# Substitutions in a minibinder against a Sel1 repeat family protein

The target was a Sel1 repeat family protein from Xanthomonadales.

Target sequence: MKKFARYILTGLLGFAALNASAESPSAPAFESVDHADFFSMLKRADQALQDKESTTVFAQQQRLACAGSQSNQAALGGLYLTGRGVTEDDITGYSWLKLASASGMPAQRDLVKKLEQGMTPAQHVVADAKVEKLQSLYGPMATHMSCSQVNAPGSHLKQLVCNPERIDADGRLVWLKRCVDGK

Starting binder sequence: DEDEEILMQIYGKQIQVGQLKLMLEKLEGDDDSDELKAIIREFIKQLSSQISALEKKYEKNNS

The two are predicted to dock like this:
Amino acid sequence: MKKFARYILTGLLGFAALNASAESPSAPAFESVDHADFFSMLKRADQALQDKESTTVFAQQQRLACAGSQSNQAALGGLYLTGRGVTEDDITGYSWLKLASASGMPAQRDLVKKLEQGMTPAQHVVADAKVEKLQSLYGPMATHMSCSQVNAPGSHLKQLVCNPERIDADGRLVWLKRCVDGK
Amino acid sequence: DEDEEILMQIYGKQIQVGQLKLMLEKLEGDDDSDELKAIIREFIKQLSSQISALEKKYEKNNS
């Protein structure tokens, strides 16, 4: 029974996976930007995060978090956890950190585990639903953002590298997923 | 291209440092998190070292 059900489900998921391949970027869901403008967005988000008086810090992290940048997804989680630039919301903050931790740093995964240990069963249900929703909207399959941990040259220290999908072979334009309405 | 990649890494790592500092702020009142705070502080130190090395490489490329 379970083995046969597993094969049937795997076959259905296989067909669904072929049909549910990452949808090609398009203008309504994605913004076409110059690669240099993406760098400027990262710089502005960093500057806003460093400036405690910034009135744009939440919007700056949110825009890049929606595009699938794991550093900005983690930063957005941190803003929710501390109530900086947004009303404090620990479950939403956890959910963004959990999304970002998929190829994340050990310290980030340990923080996520500590937050999970502090949740009630009801909070776990809500948090799991939020994580699933965020992954469907802003995970790597939805954003086409490629993030990975790689060793720095000549070092065992890891570094996170995120690259948006290029629109053309010459690589000047990239796709950045937009925030979905109200998110 | 090489300079753009260096800058992308610098900004990405600076954002990582910023979010780790927010995590330290969240944990400030939690006495049960001293080991986690120490891990986070060590990771900030490692990222800052990587940022410094990248900044030196960028400066050398543009001197």

All structures and binding effects described here were computed rather than measured, and may be mistaken.

1. The binder was altered by Q14R and L22I, both in its first helix, and its predicted grip on the target was greatly tightened. Q14 had only grazed target D46 and Q50, whereas the longer, positively charged R14 lay against D46 and formed a salt bridge with it. I22 kept the leucine's contact with target R84 and added T82, while binder M23 reached target G78. The new charge pair was a plausible source of the gain, although this design could not separate the two substitutions. Both were carried forward as the running best.

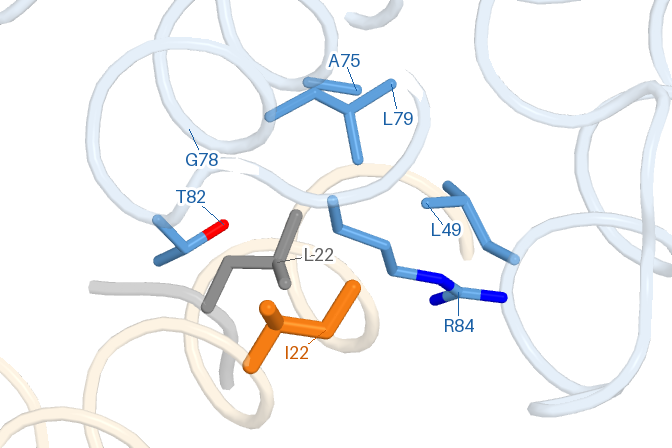
L22I beside target L49, T82 and R84, with the old side chain in gray, the new one in orange and target residues in blue. The close-ups each come from a single predicted structure, whose polar contacts are dashed; the text counts only contacts that most of the models share.

2. Y11F in the first helix and E35M in the second together amounted to a large downgrade to predicted binding. F11 lacked the tyrosine hydroxyl but still rested on target F39, K43 and D46. The uncharged M35 gave up the glutamate's salt bridge to target K114 and scarcely reached that residue. Either loss could have mattered, and neither substitution was kept.

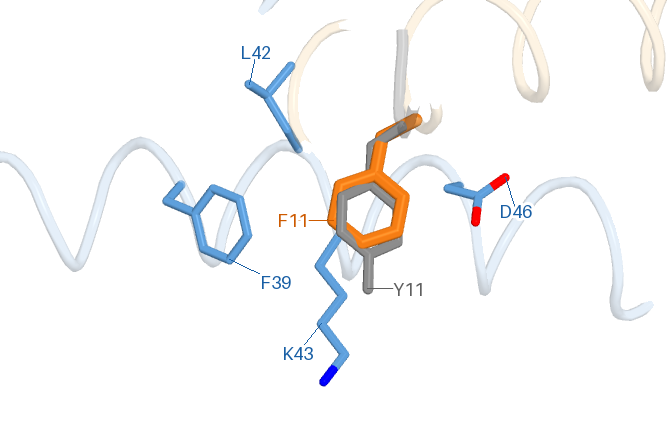
Y11F among target F39, L42, K43 and D46.

3. With D32E, the binder was predicted to bind the target more avidly. This loop position made no lasting contact with the target as either aspartate or the longer glutamate, and binder Q9 lost a hydrogen bond to target Q159. The contacts therefore did not explain the gain. The design became the running best.

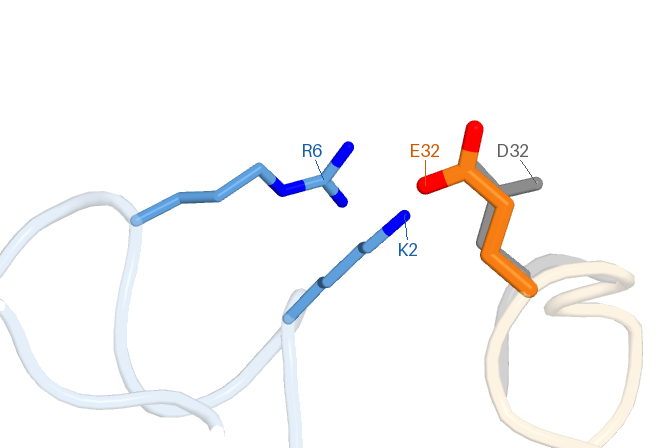
D32E shown with target K2 and R6.

4. A variant carrying E4L and Y11D, both in the first helix, was built from the running best and was by far the weaker binder in the prediction. Binder E4 had hydrogen-bonded to target H35, and Y11 had lain against target F39, K43 and D46. Neither replacement held a steady contact, and the binder shifted on the target. Exchanging a broad ring for a short carboxylate near the acidic D46 may have both removed packing and introduced repulsion, though the pairing left each substitution's share uncertain. Both were discarded.

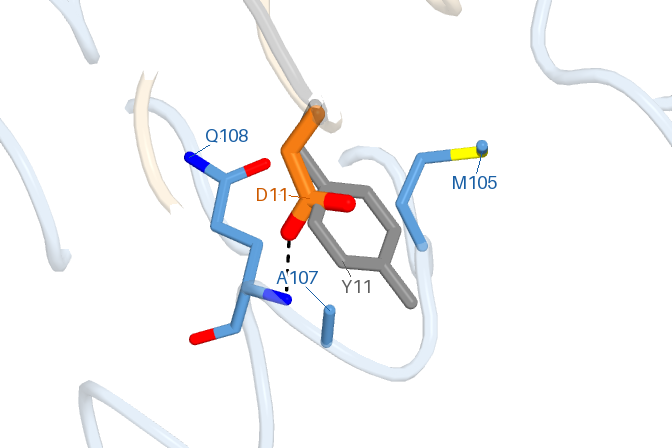
Y11D with target M105, A107 and Q108, the earlier binder superimposed on the variant's pose.

5. The Q16I variant was expected to bind the target more tightly than the running best. In the first helix, Q16 had touched target S71 and hydrogen-bonded to Q108; isoleucine gave up that bond and settled against S71 and A74. Nearby contacts also rearranged, with binder Y11 reaching target L42 and binder R14 gaining a backbone hydrogen bond with target Q50, while binder G12 lost its bond to target S71. A branched hydrophobic side chain apparently suited these small target residues better than an amide did. Q16I was carried forward.

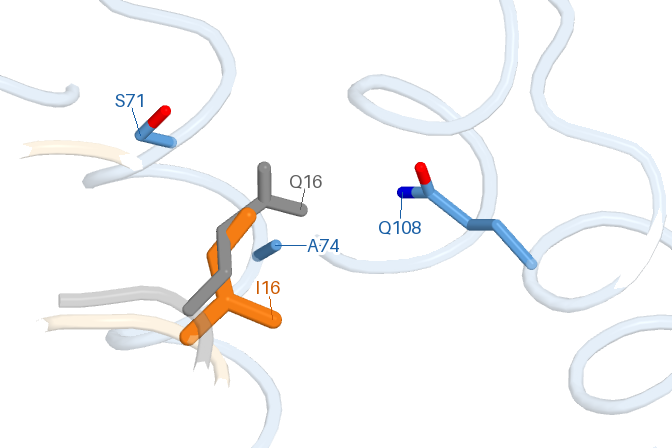
Q16I beside target S71, A74 and Q108.

6. The binder's second helix was altered by Q50Y, and its predicted grip stayed about as it was. The glutamine had touched target P153, and the larger ring extended to M105 and A152 as well. Covering more of these target loops brought no evident benefit, and the glutamine was retained.

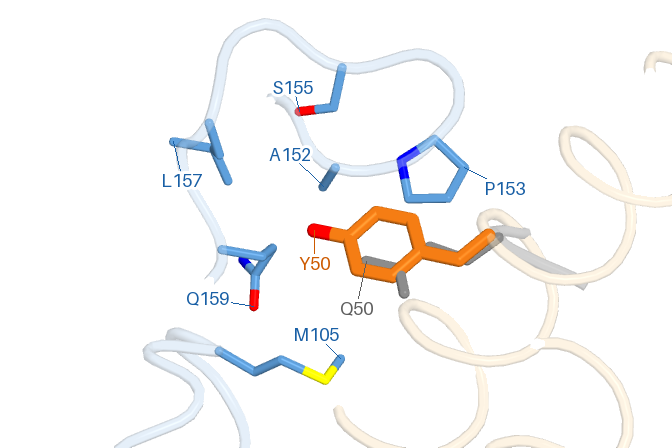
Q50Y near target M105, A152 and P153.

7. K26F, in the first helix, was a severe downgrade to modelled binding. The lysine had lain against target T82 and hydrogen-bonded to its backbone. Phenylalanine still touched T82 and gained packing and a backbone hydrogen bond with target K3, but its ring could not replace the amino group as a donor. Binder M8, Y11 and R14 also lost contacts with target H35, L42 and Q50, respectively. The lysine may thus have helped seat the whole helix, and it was kept.

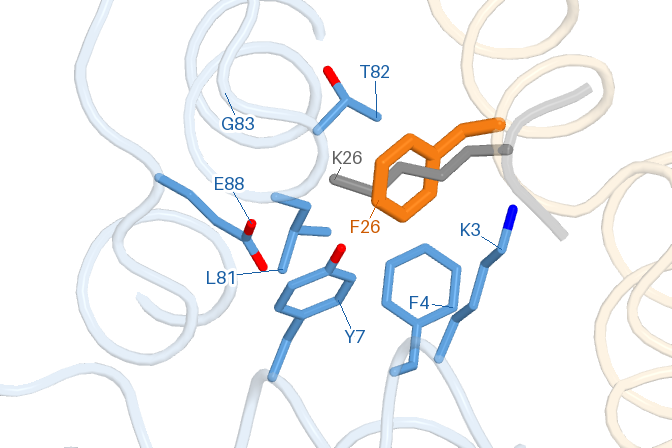
K26F with target K3, L81, T82 and E88.

8. With E4S, the binder was predicted to bind much as before. Near the start of the first helix, E4 had hydrogen-bonded to target H35 and rested on H35 and F39, which the short serine only brushed. Those contacts appeared dispensable, and the running best was unchanged.

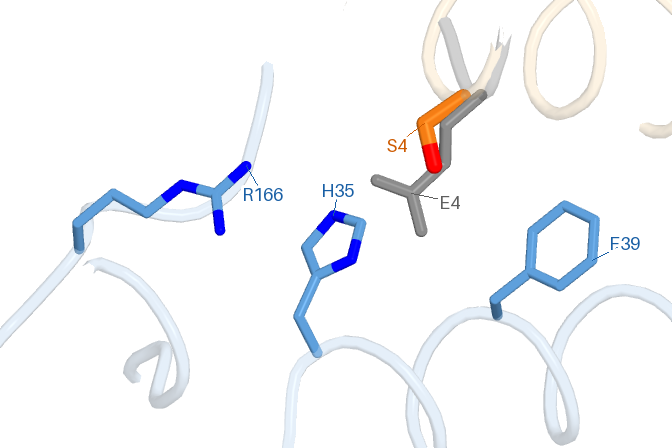
E4S near target H35, F39 and R166.

9. The L47V variant, built from the running best, was computed to be neither stronger nor weaker. Both side chains met target M105 from the second helix, although binder I16 lost touch with target A74 in the variant. The smaller hydrophobic residue seemed sufficient here, but it was not adopted.

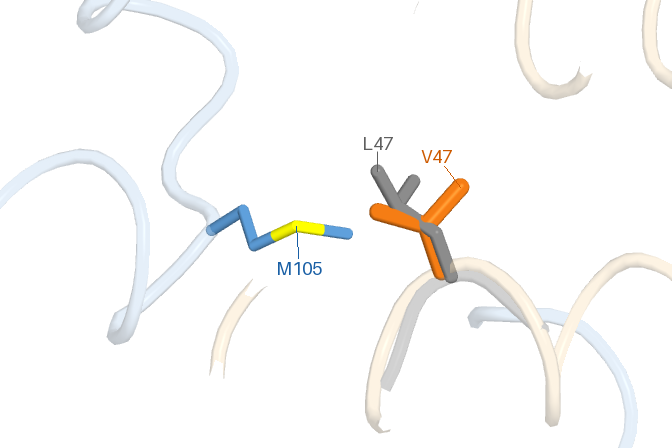
L47V beside target M105.

10. The M8V variant was expected to bind about as tightly as the running best. From the first helix, methionine had spanned target H35, F38, F39 and L42, while valine reached only F39 and L42. Partial coverage of this largely hydrophobic patch was apparently enough. M8 remained in place.

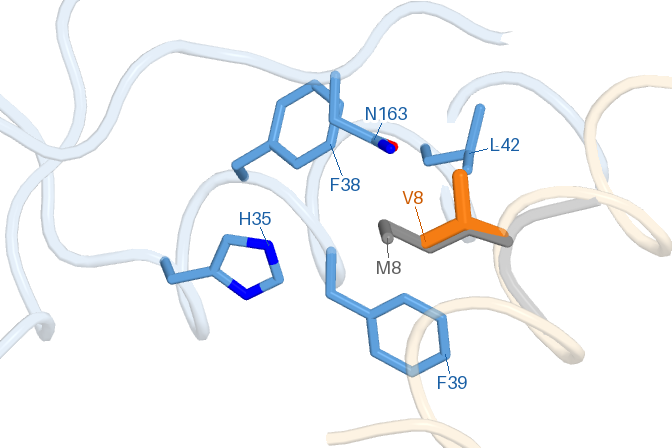
M8V among target H35, F38, F39 and L42.

11. The binder was altered by R14Q, restoring the starting residue, and its predicted grip was greatly loosened. Arginine had supplied the salt bridge to target D46 and shared a backbone hydrogen bond with target Q50. The variant could not be placed reliably on the target, so its contacts were unknown. This reversal isolated the importance of R14, most plausibly through a charge pairing that neutral glutamine could not provide. The arginine was kept.

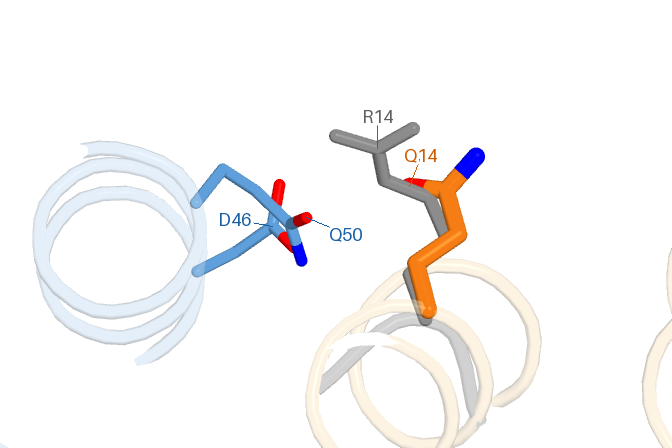
R14Q with target D46 and Q50, the variant superimposed on the earlier design's pose.

12. I39L could be regarded as neutral for predicted binding. Either isomer, projecting from the second helix, lay against target D110, L111 and K114, and binder I40 additionally reached L111 in the variant. The site seemed indifferent to where the side chain branched, and I39 was retained.

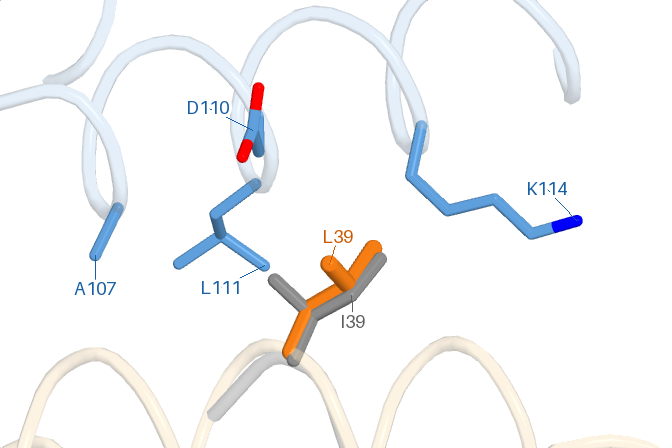
I39L beside target D110, L111 and K114.

13. With E5Q, the modelled binder held the target about as avidly as before. The amide preserved the hydrogen bond from this first-helix position to target N163, suggesting that the negative charge was unnecessary. The substitution was not carried forward.

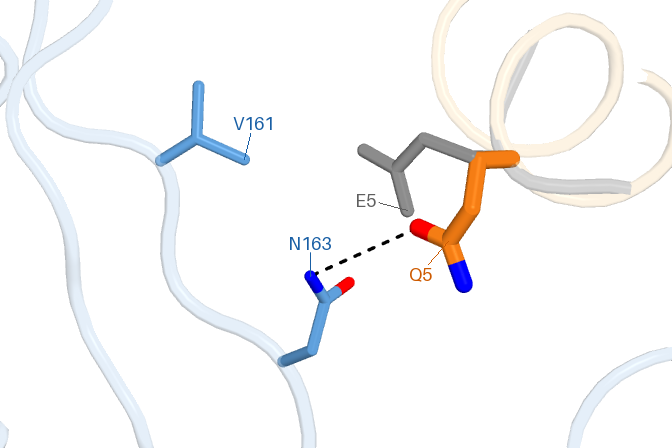
E5Q near target V161 and N163.

14. Built from the running best, the I15M variant showed no clear change in predicted strength. Methionine kept this first-helix position's contacts with target A45 and D46 and stretched to L49. The added reach may have been offset by the cost of ordering a more flexible side chain. I15 stayed.

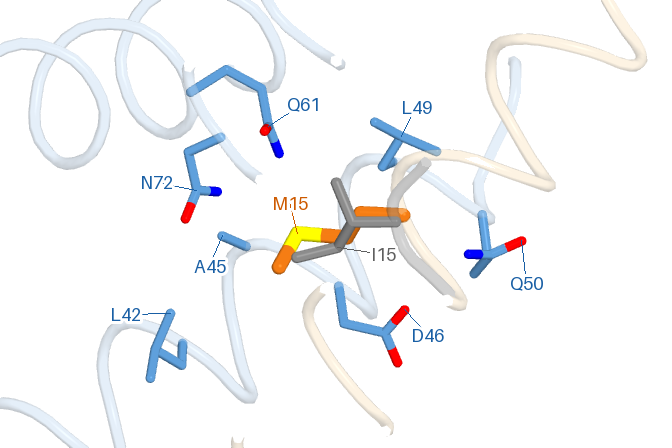
I15M among target A45, D46 and L49.

15. The E4L variant was expected to bind roughly as tightly as the running best. Leucine rested on target H35 and F39 but could not hydrogen-bond to H35. This agreed with the tolerance of serine here and pointed to Y11D as the likely cause of the loss in design 4. E4 was left in place.

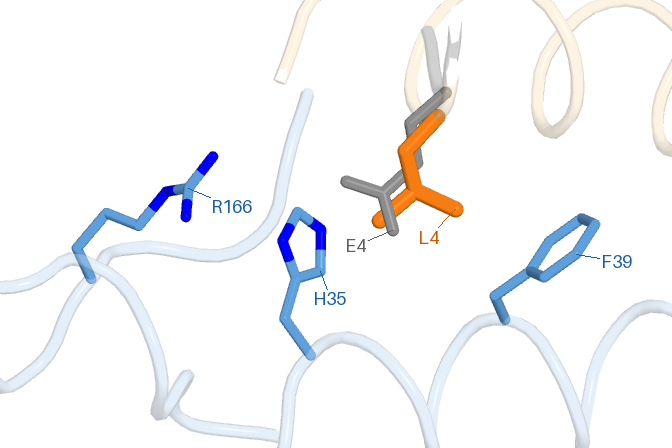
E4L near target H35, F39 and R166.

16. Altering the binder by E5S left its computed grip essentially as it was. Serine lost the hydrogen bond to target N163 and found no steady partner, so the bond itself, like the charge, appeared to contribute little. The running best was retained.

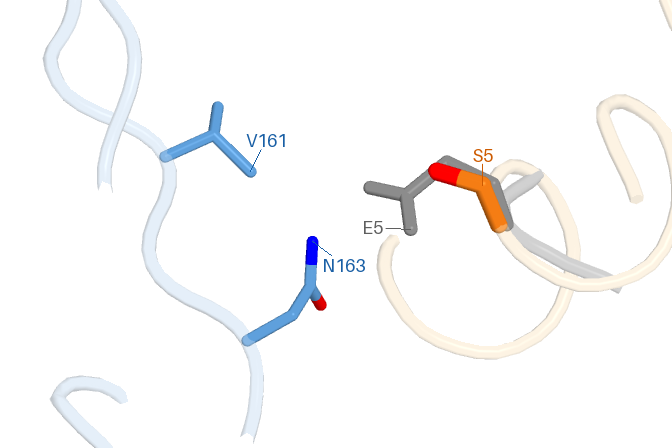
E5S shown with target V161 and N163.

17. Y11F on its own was a large downgrade to predicted binding. Both rings lay against target F39, L42, K43 and D46, and no hydrogen bond to the target had been identified for the hydroxyl. Binder M8 lost touch with target H35, but other contacts appeared, including a salt bridge from binder E32 to target R6, so the contacts offered no clear explanation. The result nevertheless implied that the hydroxyl mattered and that Y11F could have accounted for the loss in design 2, leaving the effect of E35M unresolved. Tyrosine was kept.

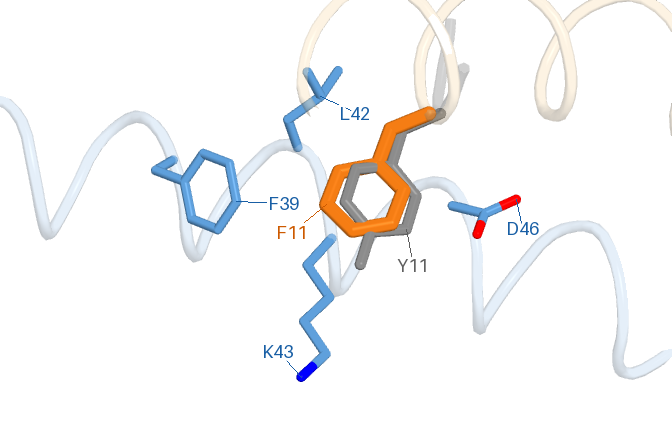
Y11F as a single substitution, with target F39, L42, K43 and D46.

The best design overall was design 5, which carried Q14R, Q16I, L22I and D32E. It was predicted to bind far better than the starting binder, and its interface was modelled with confidence.

Final binder sequence: DEDEEILMQIYGKRIIVGQLKIMLEKLEGDDESDELKAIIREFIKQLSSQISALEKKYEKNNS

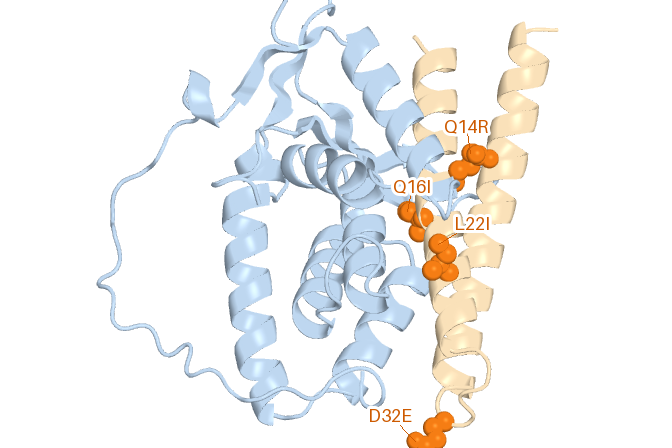
The final complex, with the target in pale blue, the binder in pale orange and the side chains that differ from the start as orange spheres.

The predictions favored a binder anchored through its first helix: tyrosine at position 11 against target F39, L42, K43 and D46; arginine at 14 paired with target D46; hydrophobic isoleucine at 16 against target S71 and A74; and lysine at 26 bonded to the backbone of target T82. They also favored glutamate over aspartate at binder position 32, for no evident structural reason, while the separate value of I22 remained unknown.

Binder positions 8, 15, 39 and 47 each accepted the alternative hydrophobic residue tried, positions 4 and 5 did not need their hydrogen bonds, and a ring at 50 added no clear predicted benefit. What the predictions argued against was exchanging binder Y11 for phenylalanine or, probably, aspartate, replacing R14 with a neutral amide, or trading K26 for a nonpolar ring.